Mutating a minibinder against the RimM PRC barrel domain

The target is the PRC barrel domain of the ribosome maturation factor RimM from Leptospira borgpetersenii serovar Hardjo-bovis. The site considered here spans loops, strands and short helices.

Target sequence: KDEFYVRDLIGLQAIDEFGKSLNWKLTDIQDNPAHPILVFSKSEEEEILIPFLHVFVGELNLEKKTIVLIQPELWN

Starting minibinder, 85 residues: MSAEERQRRRALKILRLIAIEHELPTDNLPEVVERILEEVLPKKGKGRIQAVDVLKFMTKLPDEFPFKDEVYIDENGKLRIRERQ

A model of the two together, with the target as the first chain:
């Protein structure tokens, strides 16, 4: 089971399940009573907030600095 | 399709996905969606309903959505899992 520090996750690039970049960058993780909230920057004026849940978030790869998002079309 | 109807369908899909992941009841989801639209949509302005909006609403209804497991950030900044009960 992988364990992650929040500071190591900042800067991850969102990709889809096929490895294609969404051009969203993880800029913050907010605490929340049920689940942490991933904050992605889509542009300087648009943020996307996704709960850190397995139905929305797949594999994290700290060496490649990527994070897989599942069904990302829900947010775009 | 109206903008409100698109938000309703979006919220329902999100709600169903979260409920399925946590093995929560799925029999009243359309009625819950209407409550989400009434409370949350006016606060979004031009934005769209997001998964965080749905999740936060569900946590206000512990009798309807008794989450058993949760992921949280401990005081050292590490992601952890604990059983809510």
């Amino acid at each position: 089971k992988d364990e992650f520090y929040v500071r190591d996750l900042i800067g991850l690039q969102a990709i889809d399940e096929f490895g294609k970049s969404l051009n969203w960058k993880l800029t913050d993780i907010q605490d929340n009573p049920a689940h942490p909230i991933l904050v992605f920057s889509k542009s300087e004026e648009e943020e996307i907030l996704i709960p850190f849940l397995h139905v929305f978030v797949g594999e994290l790869n700290l060496e490649k600095k990527t994070i897989v998002l599942i069904q990302p079309e829900l947010w775009n | 399709m109206s903008a409100e109807e698109r938000q309703r369908r979006r919220a329902l899909k999100i709600l169903r996905l979260i409920a399925i992941e946590h093995e929560l009841p799925t029999d009243n989801l359309p009625e819950v969606v209407e409550r989400i639209l009434e409370e949350v949509l006016p606060k979004k302005g031009k934005g769209r309903i997001q998964a965080v909006d749905v999740l936060k609403f569900m946590t206000k209804l512990p009798d309807e959505f008794p989450f058993k497991d949760e992921v949280y950030i401990d005081e050292n900044g590490k992601l952890r899992i604990r059983e809510r009960q």

Every binding verdict here is computed from predicted structures, and nothing is measured. Each mutant is compared with the parent sequence, the best design so far, and its mutations are kept only where stated. Mutated residues belong to the binder, and the partners they touch belong to the target.

1. The starting design has no reliable docking position, so its contacts are unknown. What do Thr59→Val in helix 3 and Asp69→Lys in strand 1 do to binding? Result: Enhanced binding is predicted, and this mutant becomes the parent sequence. Val59 rests on target Pro33, while Lys69 grazes Ala34. Replacing a hydroxyl with a methyl plausibly suits proline's nonpolar ring, though either mutation could be responsible.

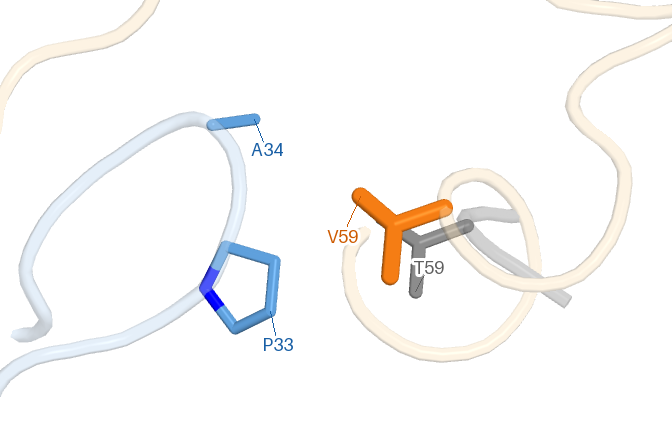
Thr59→Val near target Pro33 and Ala34, with the old side chain gray, the new one orange and target residues blue. Only one of the repeated predictions is pictured each time, with dashes for its possible hydrogen bonds; only those that persist from model to model count as bonds in the text.

2. Val52 in helix 3 sits against target Ile37, Leu49, Ile50 and Pro51. Leu79 in strand 2 touches Val6 and Phe52 and pairs backbones with Phe4. With Val52→Asn and Leu79→Ala, is affinity gained or lost? Result: Predicted affinity falls sharply. The binder can no longer be placed reliably, probably because asparagine is too polar for its hydrophobic patch, alanine is too small, or both.

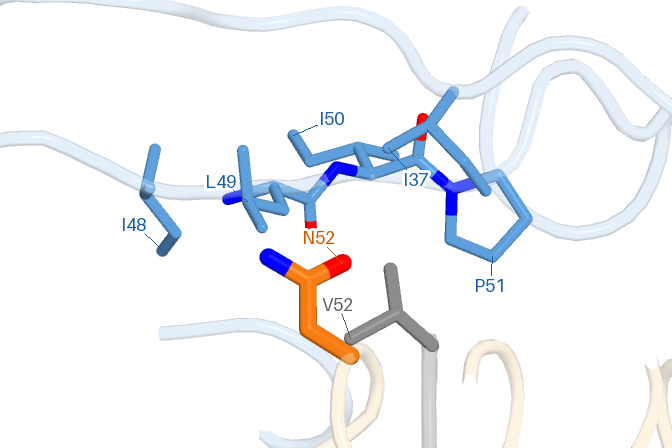
Val52→Asn, overlaid on the parent's pose, near target Ile37, Leu49, Ile50 and Pro51.

3. Leu17 in helix 1 brushes target Val55, Gln71 and Leu74, and Ile73 in strand 1 lies against Val6 and Asp31. Does binding get better or worse with Leu17→Met and Ile73→Glu? Result: Worse, the prediction says, with no dependable binding arrangement. Glutamate may be repelled by the target's Asp31 and would cover Val6 poorly.

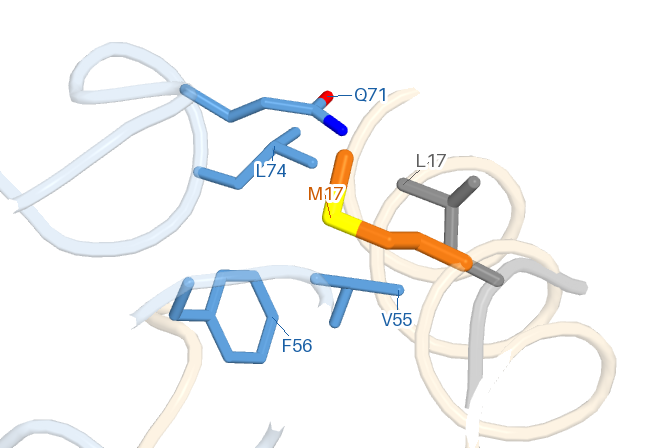
Leu17→Met, overlaid on the parent's pose, near target Val55, Phe56, Gln71 and Leu74.

4. Glu21 in helix 1 lies along target Leu53, His54 and Val55, hydrogen bonding to the backbone of His54 and Val55. Does Glu21→Ile hurt binding when joined by Leu17→Lys at that lightly engaged position? Result: Yes, predicted binding suffers greatly, and the placement becomes uncertain. Isoleucine's side chain cannot accept hydrogen bonds, a likely cost, although the lysine may contribute.

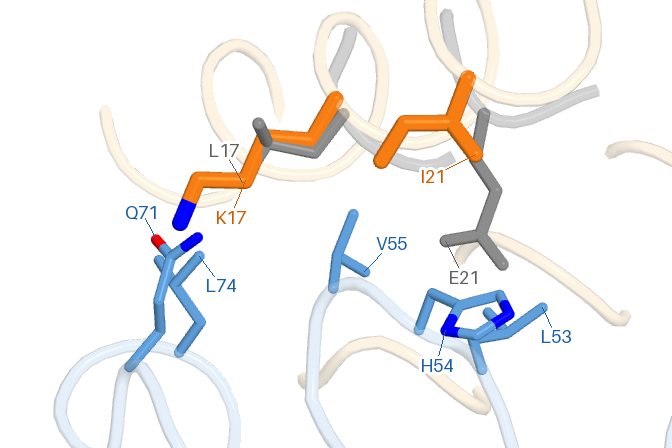
Glu21→Ile and Leu17→Lys, overlaid on the parent's pose, near target Leu53, His54, Val55 and Leu74.

5. His22 in helix 1 hydrogen bonds to target His35 and touches Leu53, while Glu70 in strand 1 contacts Ala34 and bonds to its backbone. What follows from His22→Gln and Glu70→Phe? Result: Greatly enhanced binding is predicted, and both mutations are kept. Gln22 preserves the His35 bond, and Phe70 rests on Ala34. Binder Phe67 and the Lys69 backbone now engage His35, and binder Val71 reaches Phe52, suggesting that the pair seats this region more snugly.

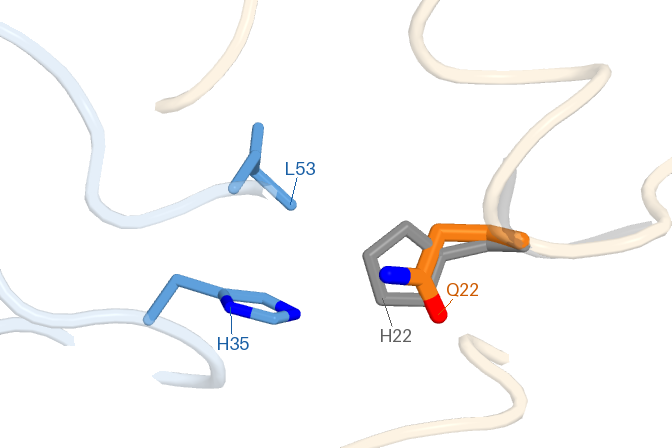
His22→Gln beside target His35 and Leu53.

6. Arg10 in helix 1 bonds to the backbone of target Glu73 and touches Leu74. Arg80 in strand 2 forms a salt bridge with Glu3. Do Arg10→Leu and Arg80→Tyr raise or lower affinity? Result: They lower computed affinity steeply. Leu10 finds no lasting partner, and Tyr80 merely leans on Glu3. Despite new packing on target Phe56 and Trp75, binder Lys13 loses its salt bridge too. Removing positive charge near target glutamates is the likely problem.

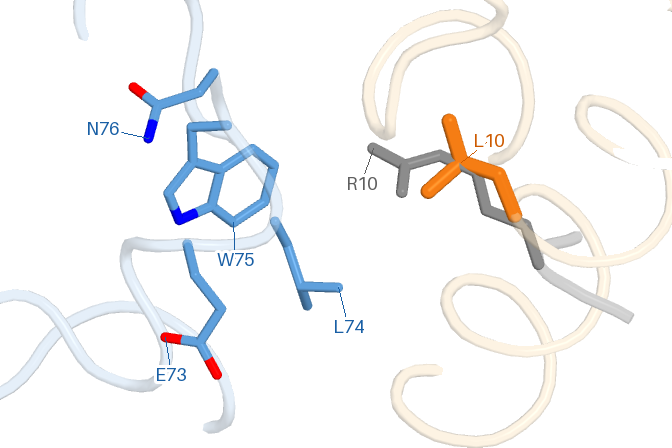
Arg10→Leu near target Glu73, Leu74, Trp75 and Asn76.

7. Loop residue Phe67 covers target Ala34 and His35. Val71 in strand 1 pairs backbones with Ala34 and touches His35, Pro36 and Phe52. Is binding better or worse with Phe67→Ile and Val71→Ile? Result: Much worse, by prediction. Ile67 only skims its partners, and Ile71 trades Ala34 and His35 for Leu53 and His54. Binder Gln22 and Lys69 lose their His35 bonds, so the hold on that loop appears to slip.

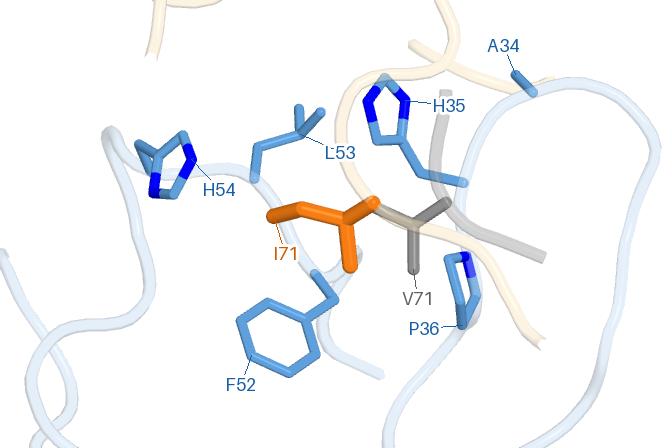
Val71→Ile among target Ala34, His35, Pro36, Phe52, Leu53 and His54.

8. Glu21 still bonds to the target backbone at His54 and Val55, and Lys69 bonds through its own backbone to His35. Would Glu21→Met and Lys69→Val harm binding? Result: Yes, modelled binding suffers badly, and no trustworthy pose emerges. As in mutant 4, a nonpolar side chain replaces Glu21, which points to its hydrogen bonds, though neither mutant isolates it.

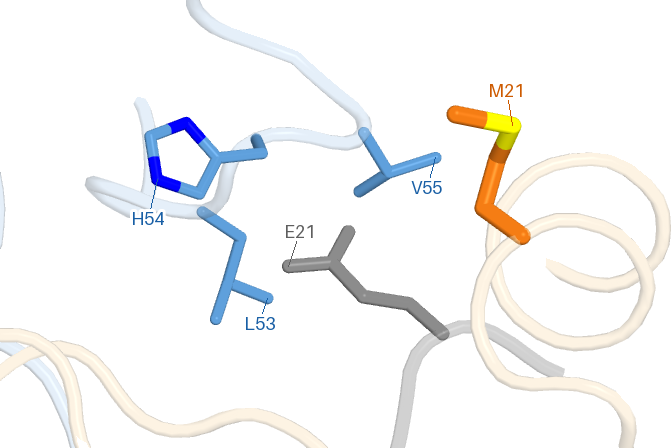
Glu21→Met beside target Leu53, His54 and Val55.

9. Val32 in helix 2 has no consistent target partner, and Leu55 in helix 3 touches Pro51. What is the consequence of Val32→Ile and Leu55→His? Result: Predicted binding is enhanced, giving a new parent sequence. His55 keeps Pro51 and adds packing and a hydrogen bond with target His35. Binder Ile18 gains Phe56, and Gln50 gains Trp75. Histidine's polar ring seems the likelier contributor, but Ile32, still without a steady contact, could help indirectly.

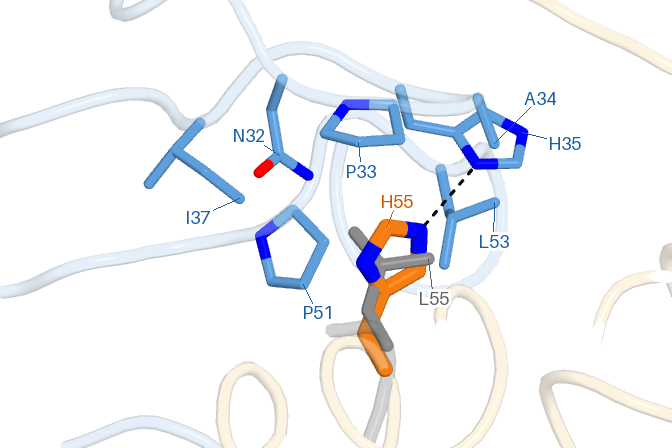
Leu55→His near target Pro33, His35, Ile37 and Pro51.

10. Loop residue Arg48 bonds to the backbone of target Asn76, and Val71 nestles against His35, Pro36 and Phe52. Does the design gain or lose affinity with Arg48→Leu and Val71→Trp? Result: It loses predicted affinity. Leu48 lets go of Asn76, while Trp71 keeps the Ala34 backbone pairing but leaves His35. The missing bond and tryptophan's bulk may both matter.

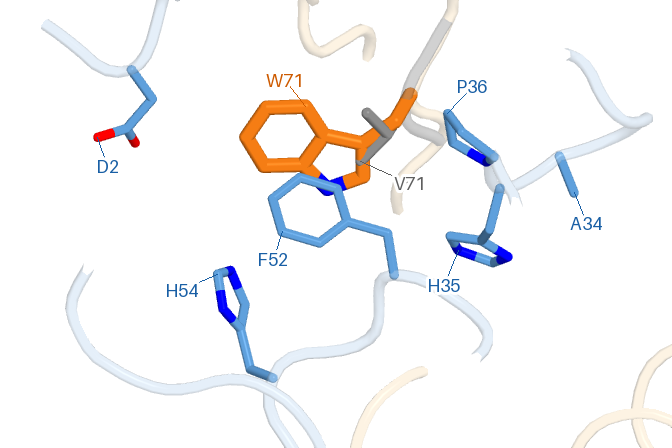
Val71→Trp among target Ala34, His35, Pro36 and Phe52.

11. Leu17 now rests on target Val55, and Leu79 on Val6 and Phe52. Does binding improve or worsen with Leu17→Val and Leu79→Val? Result: It is expected to worsen considerably. Val17 adds Phe56, but Val79 retains only its backbone bond to Phe4, probably because valine lacks leucine's reach. Binder Lys13 and Gln22 also lose their polar links to Glu73 and His35.

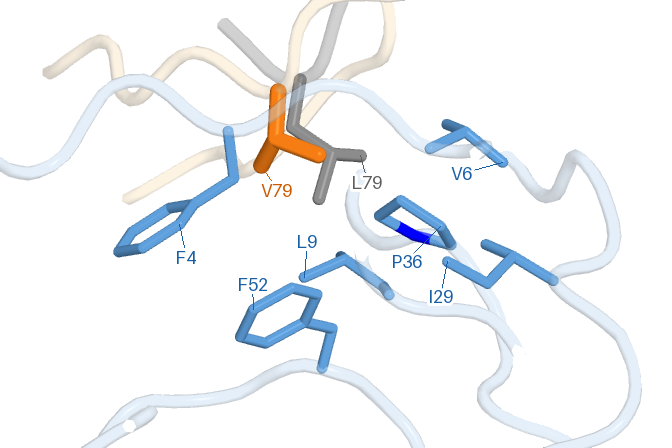
Leu79→Val near target Phe4, Val6 and Phe52.

12. Ile18 in helix 1 meets target Leu53 and Phe56. Loop residue Gln50 lies on Trp75 and bonds to the Asn76 backbone. Do Ile18→Phe and Gln50→Asn damage binding? Result: Yes, severely, in the prediction. Phe18 keeps its partners and adds Val55, while Asn50 scarcely reaches Leu74 and Trp75. The shorter amide probably cannot span the gap to Asn76, and the contacts reveal no fault in Phe18.

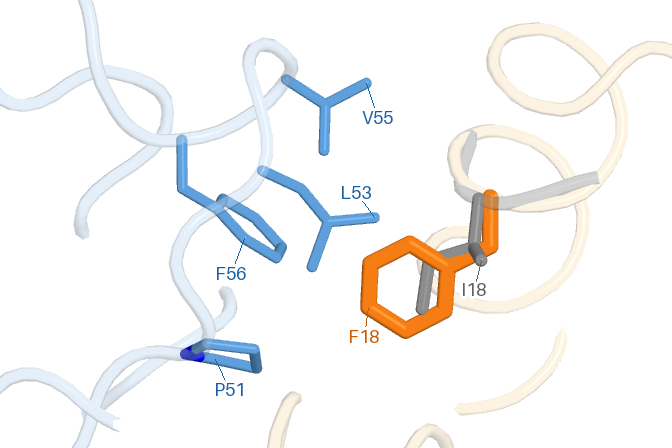
Ile18→Phe near target Pro51, Leu53, Val55 and Phe56.

13. Val59 sits on target Pro33, and Leu79 holds Phe4, Val6 and Phe52. How do Val59→Leu and Leu79→Lys affect binding? Result: Reduced binding is predicted. Leu59 stays on Pro33, but Lys79 leaves Phe52 and pairs backbones with Val6, while binder Ile81 takes over Phe4 and Lys78 loses its Glu3 salt bridge. The strand pairing shifts, perhaps because a charge fits poorly in leucine's nonpolar place.

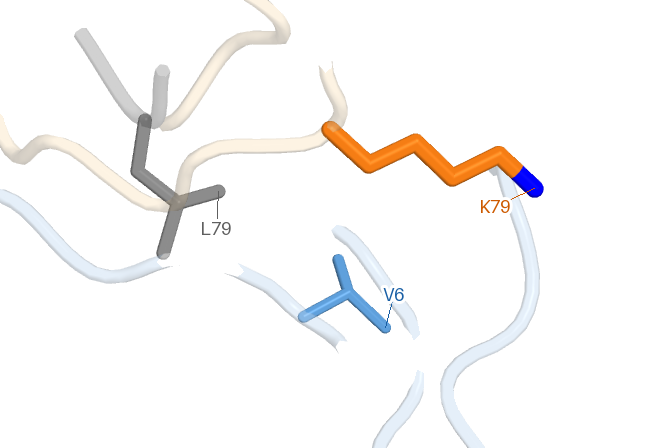
Leu79→Lys beside target Val6, with the parent binder overlaid on the new pose.

14. Gln22 hydrogen bonds to target His35, and Phe67 lies over Ala34 and His35. Is binding stronger or weaker with Gln22→Leu and Phe67→Tyr? Result: Far weaker, as modelled. Leu22 only brushes His35 and Leu53, Tyr67 keeps just Ala34, and binder Lys69 and Val71 lose their backbone bonds to His35 and Ala34. Losing the amide or adding the hydroxyl may unsettle this network.

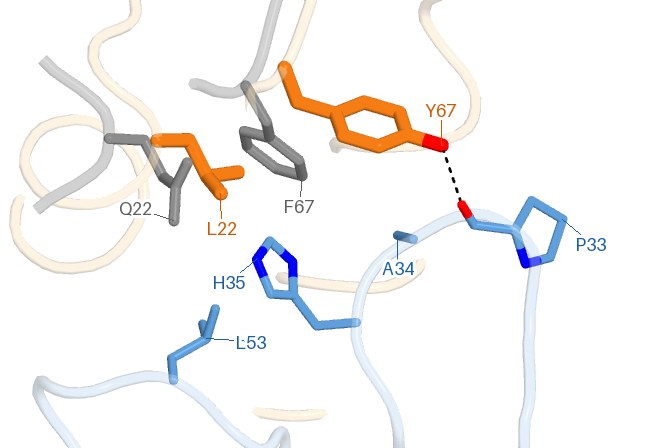
Phe67→Tyr and Gln22→Leu near target Pro33, Ala34, His35 and Leu53.

15. In the parent sequence, Val59 again touches target Pro33, and Leu79 touches Val6 and Phe52. Is there a cost to Val59→Leu with Leu79→Ile? Result: Yes, predicted binding drops heavily, leaving no reliable pose. Mutant 13 shares Leu59 and loses less, so isoleucine seems a particularly poor fit, perhaps because it branches next to the backbone, like valine.

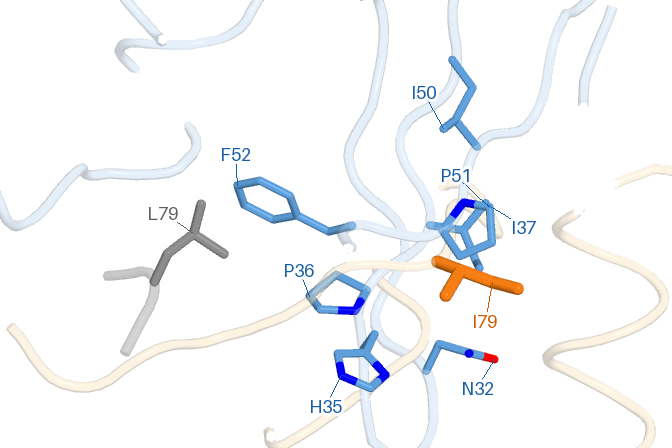
Leu79→Ile, overlaid on the parent's pose, with target His35, Pro36, Ile37 and Phe52.

16. Arg48 reaches the backbone of target Asn76, and the Val71 side chain meets His35, Pro36 and Phe52. Does affinity rise or fall with Arg48→Ile and Val71→Ala? Result: Computed affinity falls. Ile48 only grazes Asn76, and Ala71 keeps its backbone pairing but loses His35. These losses echo mutant 10, suggesting that arginine's bond, valine's fit or both are useful.

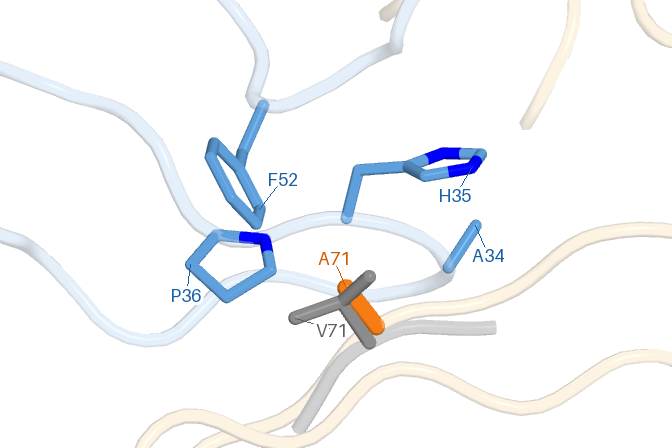
Val71→Ala among target Ala34, His35, Pro36 and Phe52.

17. Lys13 in helix 1 forms a salt bridge with target Glu73 and touches Leu74, while Phe67 covers Ala34 and His35. Does binding fare better or worse with Lys13→His and Phe67→Ser? Result: Much worse, according to the prediction. His13 exchanges the salt bridge for a hydrogen bond to Gln71, and Ser67 hardly reaches Ala34. Binder Val59 and Phe70 lose their packing, and Lys69 its His35 bond. Both the lost charge and the lost phenyl ring plausibly contribute.

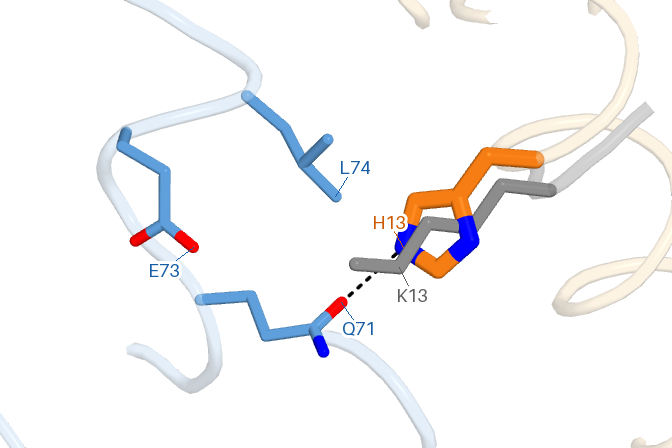
Lys13→His near target Gln71, Glu73 and Leu74.

The best design overall is mutant 9, carrying His22→Gln, Val32→Ile, Leu55→His, Thr59→Val, Asp69→Lys and Glu70→Phe. Its interface is confidently modelled, and its predicted binding is far better than that of the start.

Final sequence: MSAEERQRRRALKILRLIAIEQELPTDNLPEIVERILEEVLPKKGKGRIQAVDVHKFMVKLPDEFPFKKFVYIDENGKLRIRERQ

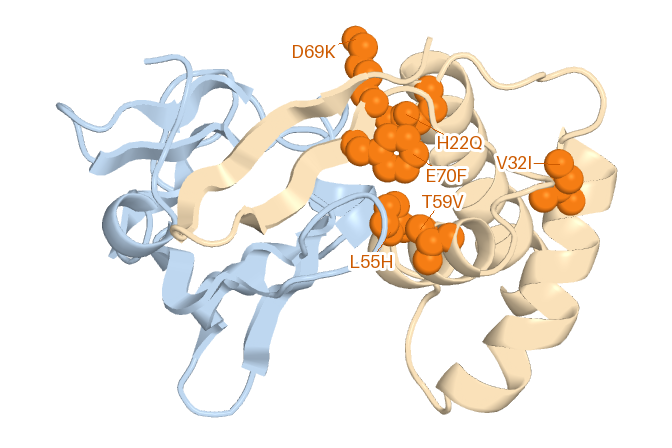
The final complex, with the target pale blue, the binder pale orange and side chains that differ from the start as orange spheres.

What does this target want from a binder? Because the mutations come in pairs, preferences at single positions are inferences. The predictions favor surrounding the target loop from Pro33 to Pro36. Binder Gln22 and His55 offer hydrogen bonds to His35, Val59, Phe67 and Phe70 supply nonpolar cover, and Lys69 and Val71 bond through their backbones.

On the target's hydrophobic patches, they favor closely fitted aliphatic side chains: binder Val52 against Ile37 and Leu49 through Pro51, Val71 against Pro36 and Phe52, Ile73 against Val6, and Leu79 against Val6 and Phe52. Long polar side chains complete the interface, with binder Glu21 bonding to the His54 and Val55 backbone, Arg10 to the Glu73 backbone, and Arg48 and Gln50 to the Asn76 backbone. Binder Lys13 pairs with Glu73, and Lys78 and Arg80 with Glu3.

The predictions argue against making those hydrogen-bonding side chains nonpolar, putting polar groups on the hydrophobic patches, or assuming that a similar residue can stand in at binder positions 67, 71 and 79.